User: The target is a protein-L-isoaspartate O-methyltransferase family protein from Sphingomonas.

Target sequence: MTVQTPIPDFAAARAAMVESQLRPQGVTDPAVLDAMGSVPREKFLPPRTRPLAYVDRAVLMGDGRFLPAPAVLGSLLTQMMP

Starting antibody Fv, with heavy (H:) and light (L:) chains each numbered sequentially: VH: QVQLVQSGAEVKKPGSSVKVSCKASGGTFSLYTISWVRQAPGQGLEWMGSIFILIAFTNYAQKFQGRVTITADESTSTAYMELSSLRSEDTAVYYCARLRISVLAHWGQGTLVTVSS VL: DIQMTQSPSSVSASVGDRVTITCRASQGISIHLNWYQQKPGKAPKLLIYAADKLESGVPSRFSGSGSGTDFTLTISSLQPEDFATYYCQQNTDDYTFGQGTKVEIK

Computed backbone of the complex, before any changes:
């Protein structure tokens, strides 16, 4: 009998990220929130770190590079907008 | 308001390709995620894939992997869907839609593609 | 992949009737389910998202409920303009649609 690990509910974590990380940290532009709430952070991560996709910190992508913390990325996207 | 206007109807032969356009207005195009959904006559809806414009990040439905290419041109605020190796069962209305936090909230008017020999 | 099954395939009802459409997912999808209305010759229109949240501009006679695998769309008092086909759709990772339920007005 094989034990199956539950698949993380990334869709729920992504929605919670918008409400519990982005808005409280001042990321409030609707276009940025819509984008962050639609783009799957987990698909940028190797399997080992994928469960950490929505923690409020930078996540190792492999090769020594990091995916920025959600609020950091949200702030950068806000600054790039006209 | 976000508006999506698609290119006109097309008639194609089996084995050829079609490229449908979706021009967006009313927002910040580079931050859009555009999905493509098709509907064969008398049938239901079928998601094909999406693109996050800013970095050209694409996701394709497994059924269409290898045949569909989704692209965008930021200078014209236009997304494209190209489907290759067309067959008669690819006859459908092709819709583009913009995601709002992973929900297909704004839809184009649809583009009929007819594949006939 | 996650299959979505709608019931019934069609319903014929009178103006003022309460209409209920169900949608079942082949595995748990939490609340990641949306409802769309499509009239002939038109693009689908979002009605309900996240199982029970009403999209802006949608009449309050529409409501959604459910979580996990079983979901319901309810029209509390059917109006003539509600003649359409209704689709459920899950958006956990990929997107899959139910086969549709056609609502016909008597």
């Amino acid at each position: 009998m094989t034990v199956q690990t539950p698949i993380p509910d990334f869709a729920a974590a992504r929605a919670a990220m918008v409400e519990s990380q982005l808005r409280p940290q001042g990321v409030t532009d609707p276009a940025v929130l819509d984008a962050m709430g639609s783009v799957p952070r987990e698909k940028f991560l190797p399997p080992r770190t994928r469960p950490l996709a929505y923690v409020d910190r930078a996540v190792l992508m492999g090769d020594g590079r990091f995916l920025p913390a959600p609020a950091v990325l949200g702030s950068l996207l806000t600054q790039m907008m006209p | 308001q976000v508006q999506l206007v698609q290119s006109g109807a097309e008639v194609k032969k089996p084995g050829s390709s079609v490229k449908v356009s979706c021009k967006a207005s009313g927002g910040t195009f580079s931050l859009y995620t555009i999905s493509w959904v098709r509907q064969a006559p008398g049938q239901g809806l079928e998601w094909m894939g999406s693109i996050f414009i800013l970095i050209a990040f694409t996701n394709y439905a497994q059924k269409f992997q290898g045949r569909v290419t989704i692209t965008a041109d930021e200078s014209t605020s236009t997304a494209y869907m190209e489907l290759s190796s067309l067959r008669s069962e690819d006859t459908a209305v092709y819709y583009c839609a913009r995601l709002r936090i992973s929900v297909l909230a704004h839809w184009g008017q649809g583009t009929l593609v007819t594949v006939s020999s | 992949d996650i299959q979505m099954t709608q019931s019934p395939s069609s319903v014929s009802a009178s103006v003022g009737d309460r209409v209920t459409i169900t949608c079942r997912a082949s595995q748990g999808i939490s609340i990641h389910l949306n409802w769309y209305q499509q009239k002939p010759g038109k693009a689908p229109k979002l009605l309900i998202y996240a199982a029970d949240k009403l999209e802006s501009g949608v009449p309050s006679r529409f409501s959604g409920s459910g979580s996990g695998t079983d979901f319901t769309l309810t029209i509390s008092s059917l109006q003539p303009e509600d003649f359409a086909t209704y689709y459920c759709q899950q958006n956990t990772d990929d997107y899959t649609f139910g086969q549709g339920t056609k609502v016909e007005i008597k």

Advisor: Nothing here is measured in a lab: the structures are computed, and each effect is judged from a model's prediction of the interface.

User: The first variant has glutamine in place of H:Asn59, which touches target Lys43, and tyrosine in place of H:Ser102, which hydrogen-bonds to target Gly37 and Ser38. What is the verdict?

Advisor: Very unfavourable; predicted binding falls sharply, and no reliable bound structure emerges. Tyrosine may be too bulky for serine's place against the target backbone, though either mutation could be responsible.

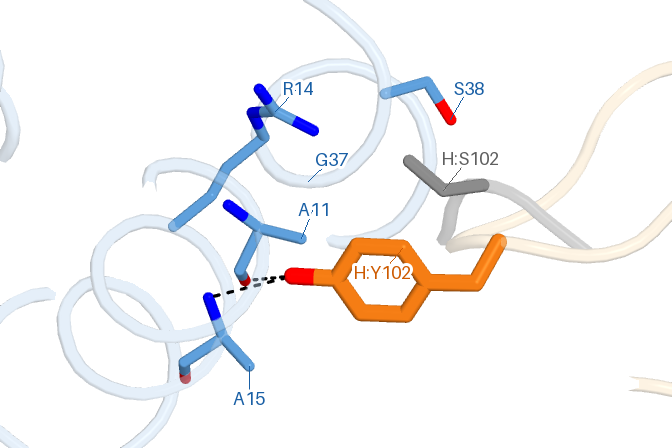
Tyrosine in place of H:Ser102 near target Gly37 and Ser38, with the old side chain gray, the new one orange and target residues blue. Dashes in these pictures mark polar contacts in a single prediction; some don't hold up in repeat predictions, and the text doesn't count them.

User: Next come valine in place of H:Thr28, which grazes target Met81, and threonine in place of H:Phe52, which rests on target Ala35 and Val39. True or false: predicted binding is less tight.

Advisor: True, far less tight, and the model cannot place the antibody with confidence. Removing a large ring from a nonpolar patch seems likelier to matter than the peripheral change.

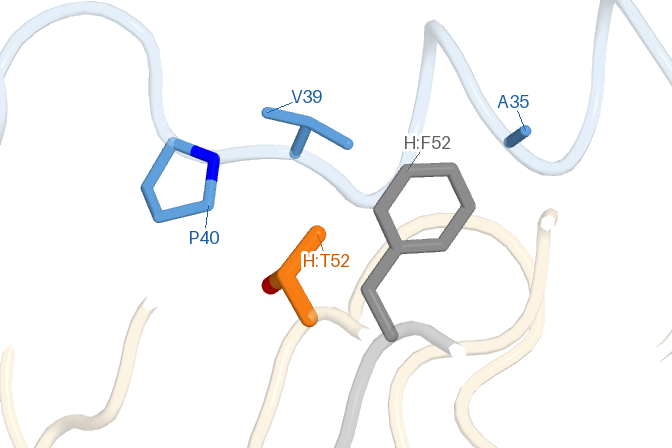
Threonine in place of H:Phe52, with target Ala35, Val39 and Pro40.

User: Consider valine in place of H:Phe52, plus leucine in place of H:Phe57, which contacts target Pro40, Lys43 and Phe44. These would impair recognition. True?

Advisor: True, predicted recognition is badly impaired, again without a dependable structure. Both failed pairs shrink H:Phe52, suggesting that its size matters and that being nonpolar is not enough.

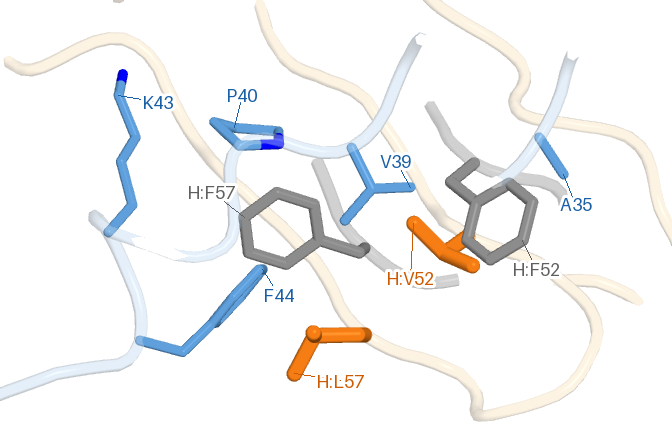
Valine in place of H:Phe52 and leucine in place of H:Phe57, with target Val39, Pro40 and Phe44.

User: Take phenylalanine in place of H:Ile101, which lies against target Asp34 and Gly37, and tyrosine in place of L:Thr92, which brushes target Ala11. Will the target be bound less tightly?

Advisor: No, more tightly in the prediction, making this the best design so far. H:Phe101 reaches target Val18 and Leu33, keeps a backbone hydrogen bond to Ser38 and adds one to Asp34. L:Tyr92 meets target Asp9, and L:Asp94 gains a salt bridge with target Lys43. The rings probably cover more surface, but their contributions cannot be separated.

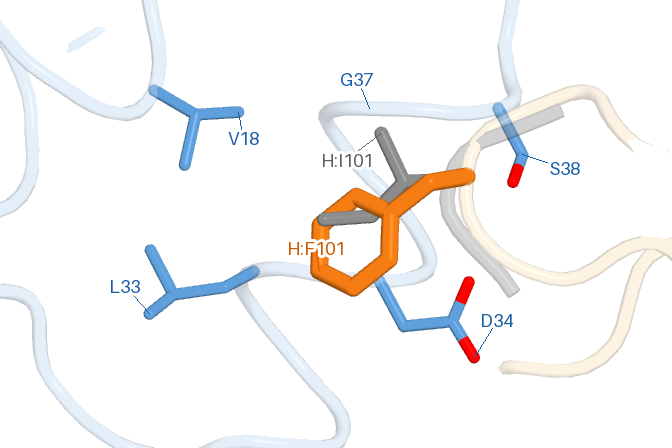
Phenylalanine in place of H:Ile101, with target Val18, Leu33 and Asp34.

User: Building on that, try histidine in place of H:Leu54, which touches target Met80, and isoleucine in place of H:Phe57, now against target Pro40 and Phe44. Does binding strengthen or weaken?

Advisor: It is predicted to strengthen, and both mutations join the best design so far. H:His54 sits against target Ala35 and Leu77, and H:Ile57 against target Phe44 and Met61. H:Phe52 leaves target Ala35 and gains Ser38, Pro40 and Phe44, so the gain may come from the whole CDR-H2 loop settling differently.

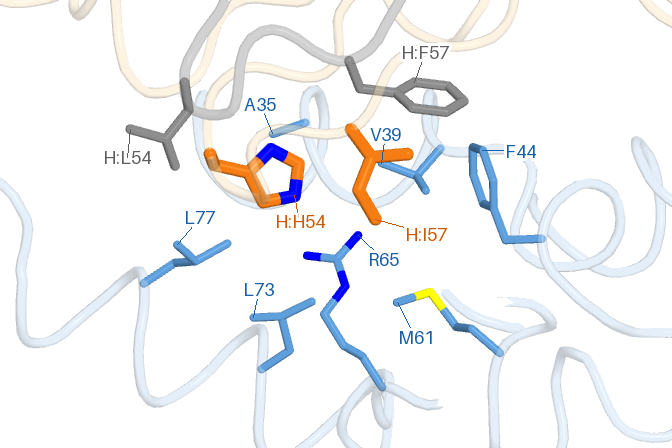
Histidine in place of H:Leu54 and isoleucine in place of H:Phe57, with target Ala35, Phe44, Met61 and Leu77.

User: What is the verdict on glycine in place of both H:Ser102 and L:Tyr92? The serine bonds to target Gly37 and Ser38, and the tyrosine now lies along target Ile7, Pro8 and Asp9, hydrogen-bonding to their backbone.

Advisor: Neutral; predicted binding is flat, so neither is kept. H:Gly102 retains the backbone bond to target Ser38, while L:Gly92 only skims target Ala11. Both side chains appear dispensable, despite the tyrosine's extensive contacts.

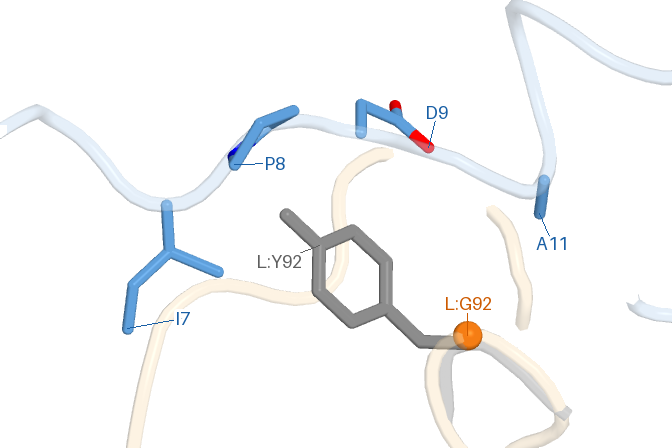
Glycine in place of L:Tyr92, with target Ile7, Pro8, Asp9 and Ala11.

User: Now take arginine in place of that same L:Tyr92, with valine in place of H:Ile57, which touches target Phe44 and Met61. True or false: this binds less tightly than the best design so far.

Advisor: False; predicted binding is roughly equal, and nothing is carried forward. H:Val57 keeps both partners, while L:Arg92 hydrogen-bonds to the backbone of target Ile7 and Pro8 and touches Asp9. The replacements seem to do much the same jobs.

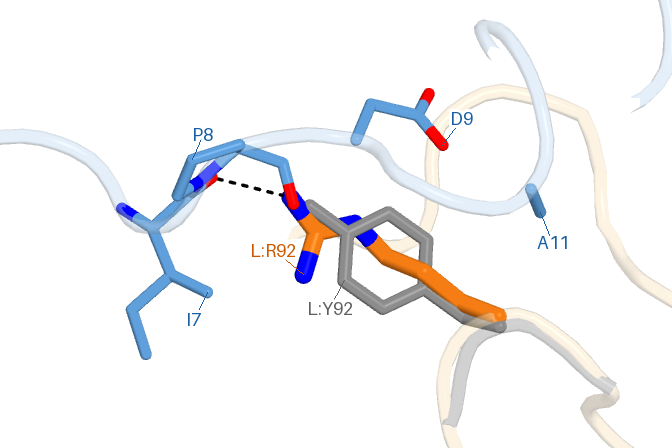
Arginine in place of L:Tyr92, with target Ile7, Pro8 and Asp9.

User: Leucine in place of H:Phe52, which spans target Ser38, Val39, Pro40 and Phe44, together with phenylalanine in place of L:Tyr92, along target Ile7 to Asp9, would impair recognition. True?

Advisor: True, predicted recognition suffers. H:Leu52 holds only target Val39, and nearby H:Ile55 loses target Val39 and Leu67. L:Phe92 keeps its packing but loses its hydrogen bonds. Since even glycine was tolerated there, the loss of H:Phe52 is the likelier cause.

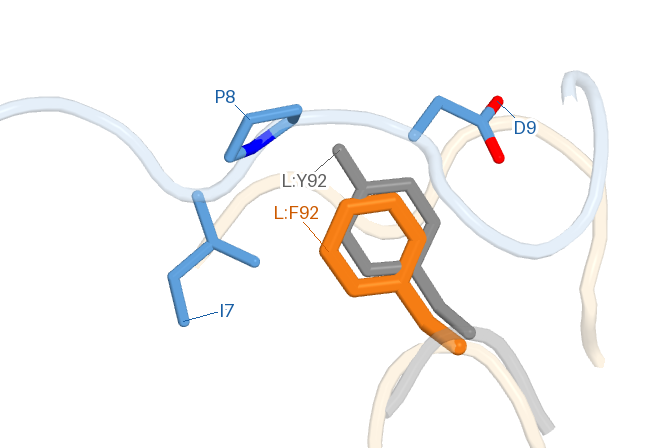
Phenylalanine in place of L:Tyr92, with target Ile7, Pro8 and Asp9.

User: H:Leu31 nestles among target Ala31, Val32, Ala35, Leu77 and Met81, and L:His32 hydrogen-bonds to target Asp9. With phenylalanine in place of each, will binding be less tight?

Advisor: Yes, it is predicted to be less tight. H:Phe31 loses target Ala35, while L:Phe32 touches target Ala11 and Ala12 but cannot hydrogen-bond to Asp9. L:Tyr92 picks up a bond to that aspartate, apparently without making up the loss. Either mutation could contribute.

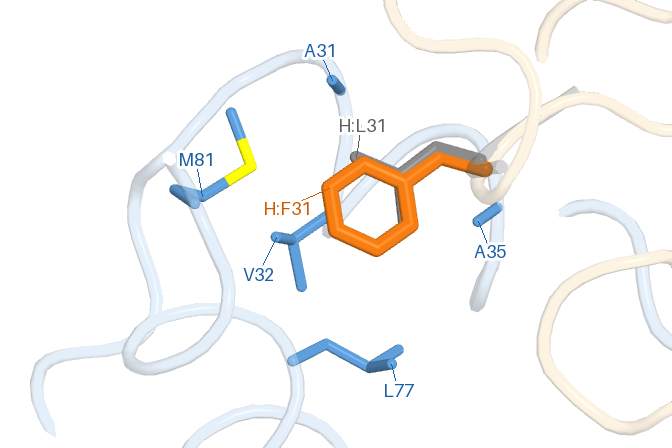
Phenylalanine in place of H:Leu31, with target Ala31, Val32, Ala35, Leu77 and Met81.

User: Consider isoleucine in place of H:Ser30, which has no stable target contact, and leucine in place of H:His54, which touches target Ala35 and Leu77. Stronger or weaker?

Advisor: Predicted binding is much weaker. H:Ile30 makes no lasting contact either, H:Leu54 keeps only target Leu77, and H:Ile55 loses target Leu67. Histidine's flat ring may seat the loop better than branched leucine, though these modest changes hardly explain so large a drop.

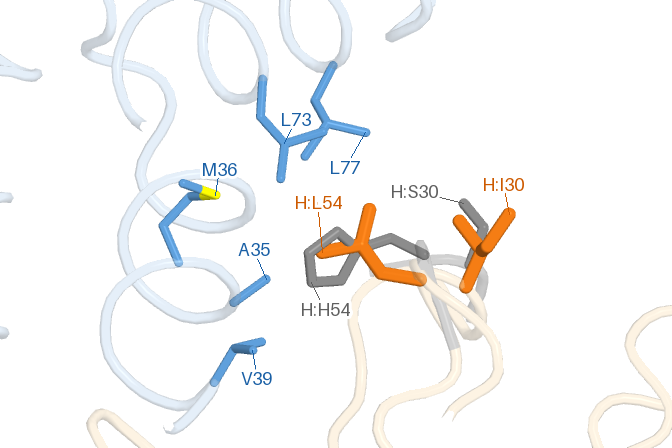
Leucine in place of H:His54 and isoleucine in place of H:Ser30, with target Ala35, Leu73 and Leu77.

User: What is the verdict on tryptophan in place of H:Leu31, in its nonpolar patch, and proline in place of H:Phe101, which covers target Val18 and Leu33 and makes backbone bonds to Asp34 and Ser38?

Advisor: Very unfavourable; predicted binding collapses, leaving no trustworthy structure. Tryptophan may overfill the patch, and proline lacks the backbone NH that donates a hydrogen bond. Either might be enough.

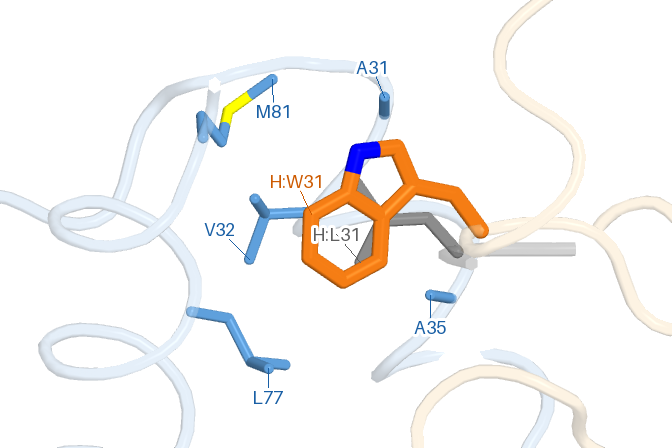
Tryptophan in place of H:Leu31, with target Val32, Ala35, Leu77 and Met81.

User: Try tyrosine in place of both H:Arg100, which lightly touches target Asp34 and Ser38, and H:Phe101, with the contacts just described. True or false: binding is less tight.

Advisor: False; it is predicted to be about equal, so neither stays. H:Tyr100 leans on target Asp34. H:Tyr101 loses target Val18 and Gly37 but keeps Leu33, Asp34 and the backbone bonds, which may be the more important contacts.

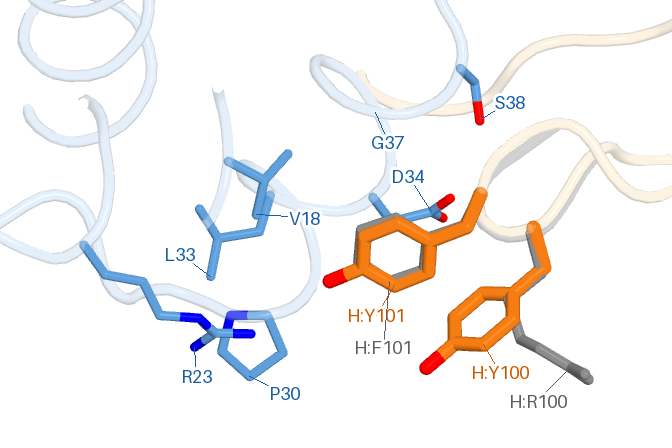
Tyrosine in place of H:Arg100 and H:Phe101, with target Leu33, Asp34 and Ser38.

User: Tryptophan in place of H:Leu31, in that same patch, with valine in place of H:Asn59, now touching target Phe44, would impair recognition. True?

Advisor: True, predicted recognition is severely impaired, and the binding arrangement is uncertain. Both tryptophan variants fare this way, which supports crowding. However, so do both variants that replace H:Asn59, so its role remains open.

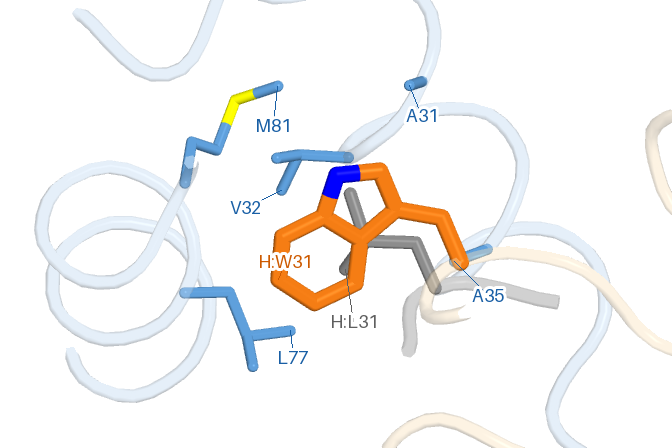
Tryptophan in place of H:Leu31, with target Ala31, Val32, Leu77 and Met81.

User: Take isoleucine in place of H:Ser30, which lacks a regular target partner, and leucine in place of H:Ile57, against target Phe44 and Met61. Will binding be less tight?

Advisor: No, it is predicted to be tighter, and this becomes the best design so far. H:Ile30 just reaches target Met80, and H:Leu57 keeps the same partners, so the contacts do not clearly explain the gain. Both mutations appeared in earlier unfavourable pairs, which points to the losses of H:His54 and H:Phe52 as the trouble there.

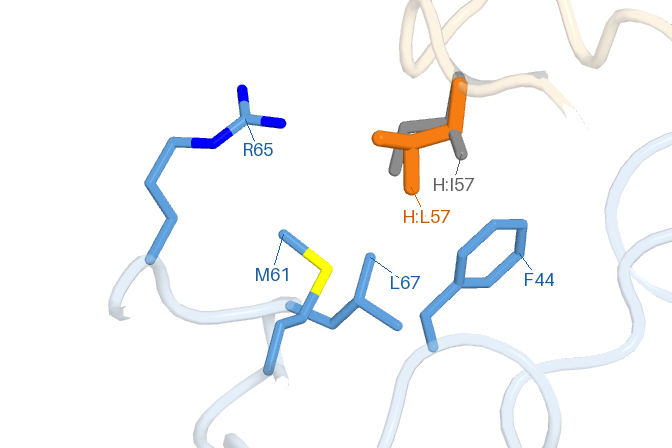
Leucine in place of H:Ile57, with target Phe44, Met61, Arg65 and Leu67.

User: Consider phenylalanine in place of H:Leu31, still in its patch, and histidine in place of H:Arg100, at the edge of target Asp34 and Ser38. Does binding strengthen or weaken?

Advisor: Neither; predicted binding stays about the same, and neither is kept. H:Phe31 retains all of leucine's partners, and H:His100 hydrogen-bonds to target Asp34 without evident benefit. Phenylalanine can apparently fit here, so its earlier setback may owe more to replacing L:His32.

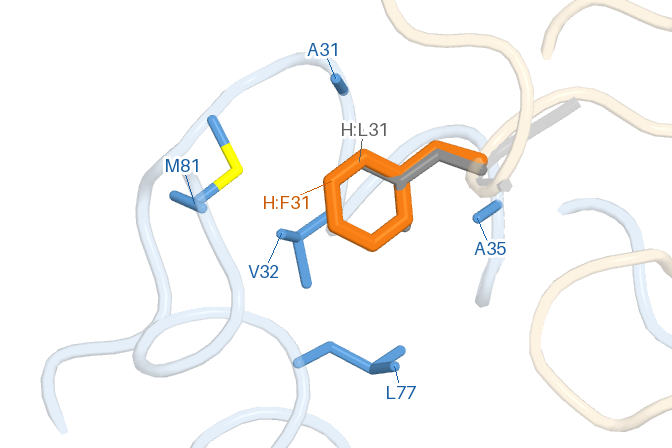
Phenylalanine in place of H:Leu31, with target Ala31, Val32, Ala35, Leu77 and Met81.

User: Which design is best overall, and what does this target want?

Advisor: The best carries the mutations to H:Ile30, H:His54, H:Leu57, H:Phe101 and L:Tyr92. It has a confidently modelled interface and is predicted to bind far better than the start.

Its sequence: VH: QVQLVQSGAEVKKPGSSVKVSCKASGGTFILYTISWVRQAPGQGLEWMGSIFIHIALTNYAQKFQGRVTITADESTSTAYMELSSLRSEDTAVYYCARLRFSVLAHWGQGTLVTVSS VL: DIQMTQSPSSVSASVGDRVTITCRASQGISIHLNWYQQKPGKAPKLLIYAADKLESGVPSRFSGSGSGTDFTLTISSLQPEDFATYYCQQNYDDYTFGQGTKVEIK

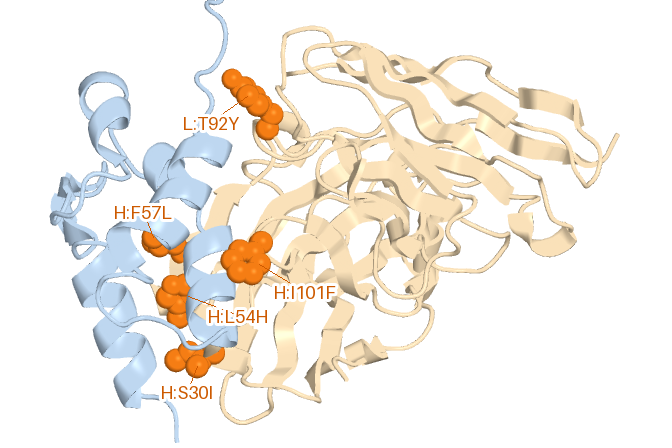
The final complex, with the target pale blue, the binder pale orange and side chains that differ from the start as orange spheres.

Although every variant pairs two mutations, the predictions favor a fairly consistent nonpolar core. H:Phe52 spans target Ser38 to Pro40 and Phe44, and H:His54 fits against target Ala35, Leu73 and Leu77. An aliphatic residue at H:57, leucine in the best design, suits target Phe44 and Met61. Leucine or phenylalanine at H:31 covers the patch around target Val32 and Met81.

They also favor an aromatic residue at H:101 with backbone bonds to target Asp34 and Ser38, and a small residue at H:102. Around these, L:His32 hydrogen-bonds to target Asp9, H:Arg98 pairs with target Asp34, and L:Asp93 and L:Asp94 pair with target Lys43, though those salt bridges are untested. H:100 and L:92 appear permissive.

The predictions argue against shrinking H:Phe52, returning H:54 to leucine, or placing tryptophan at H:31. With less certainty, they discourage proline at H:101, tyrosine at H:102, and replacing H:Asn59 or L:His32.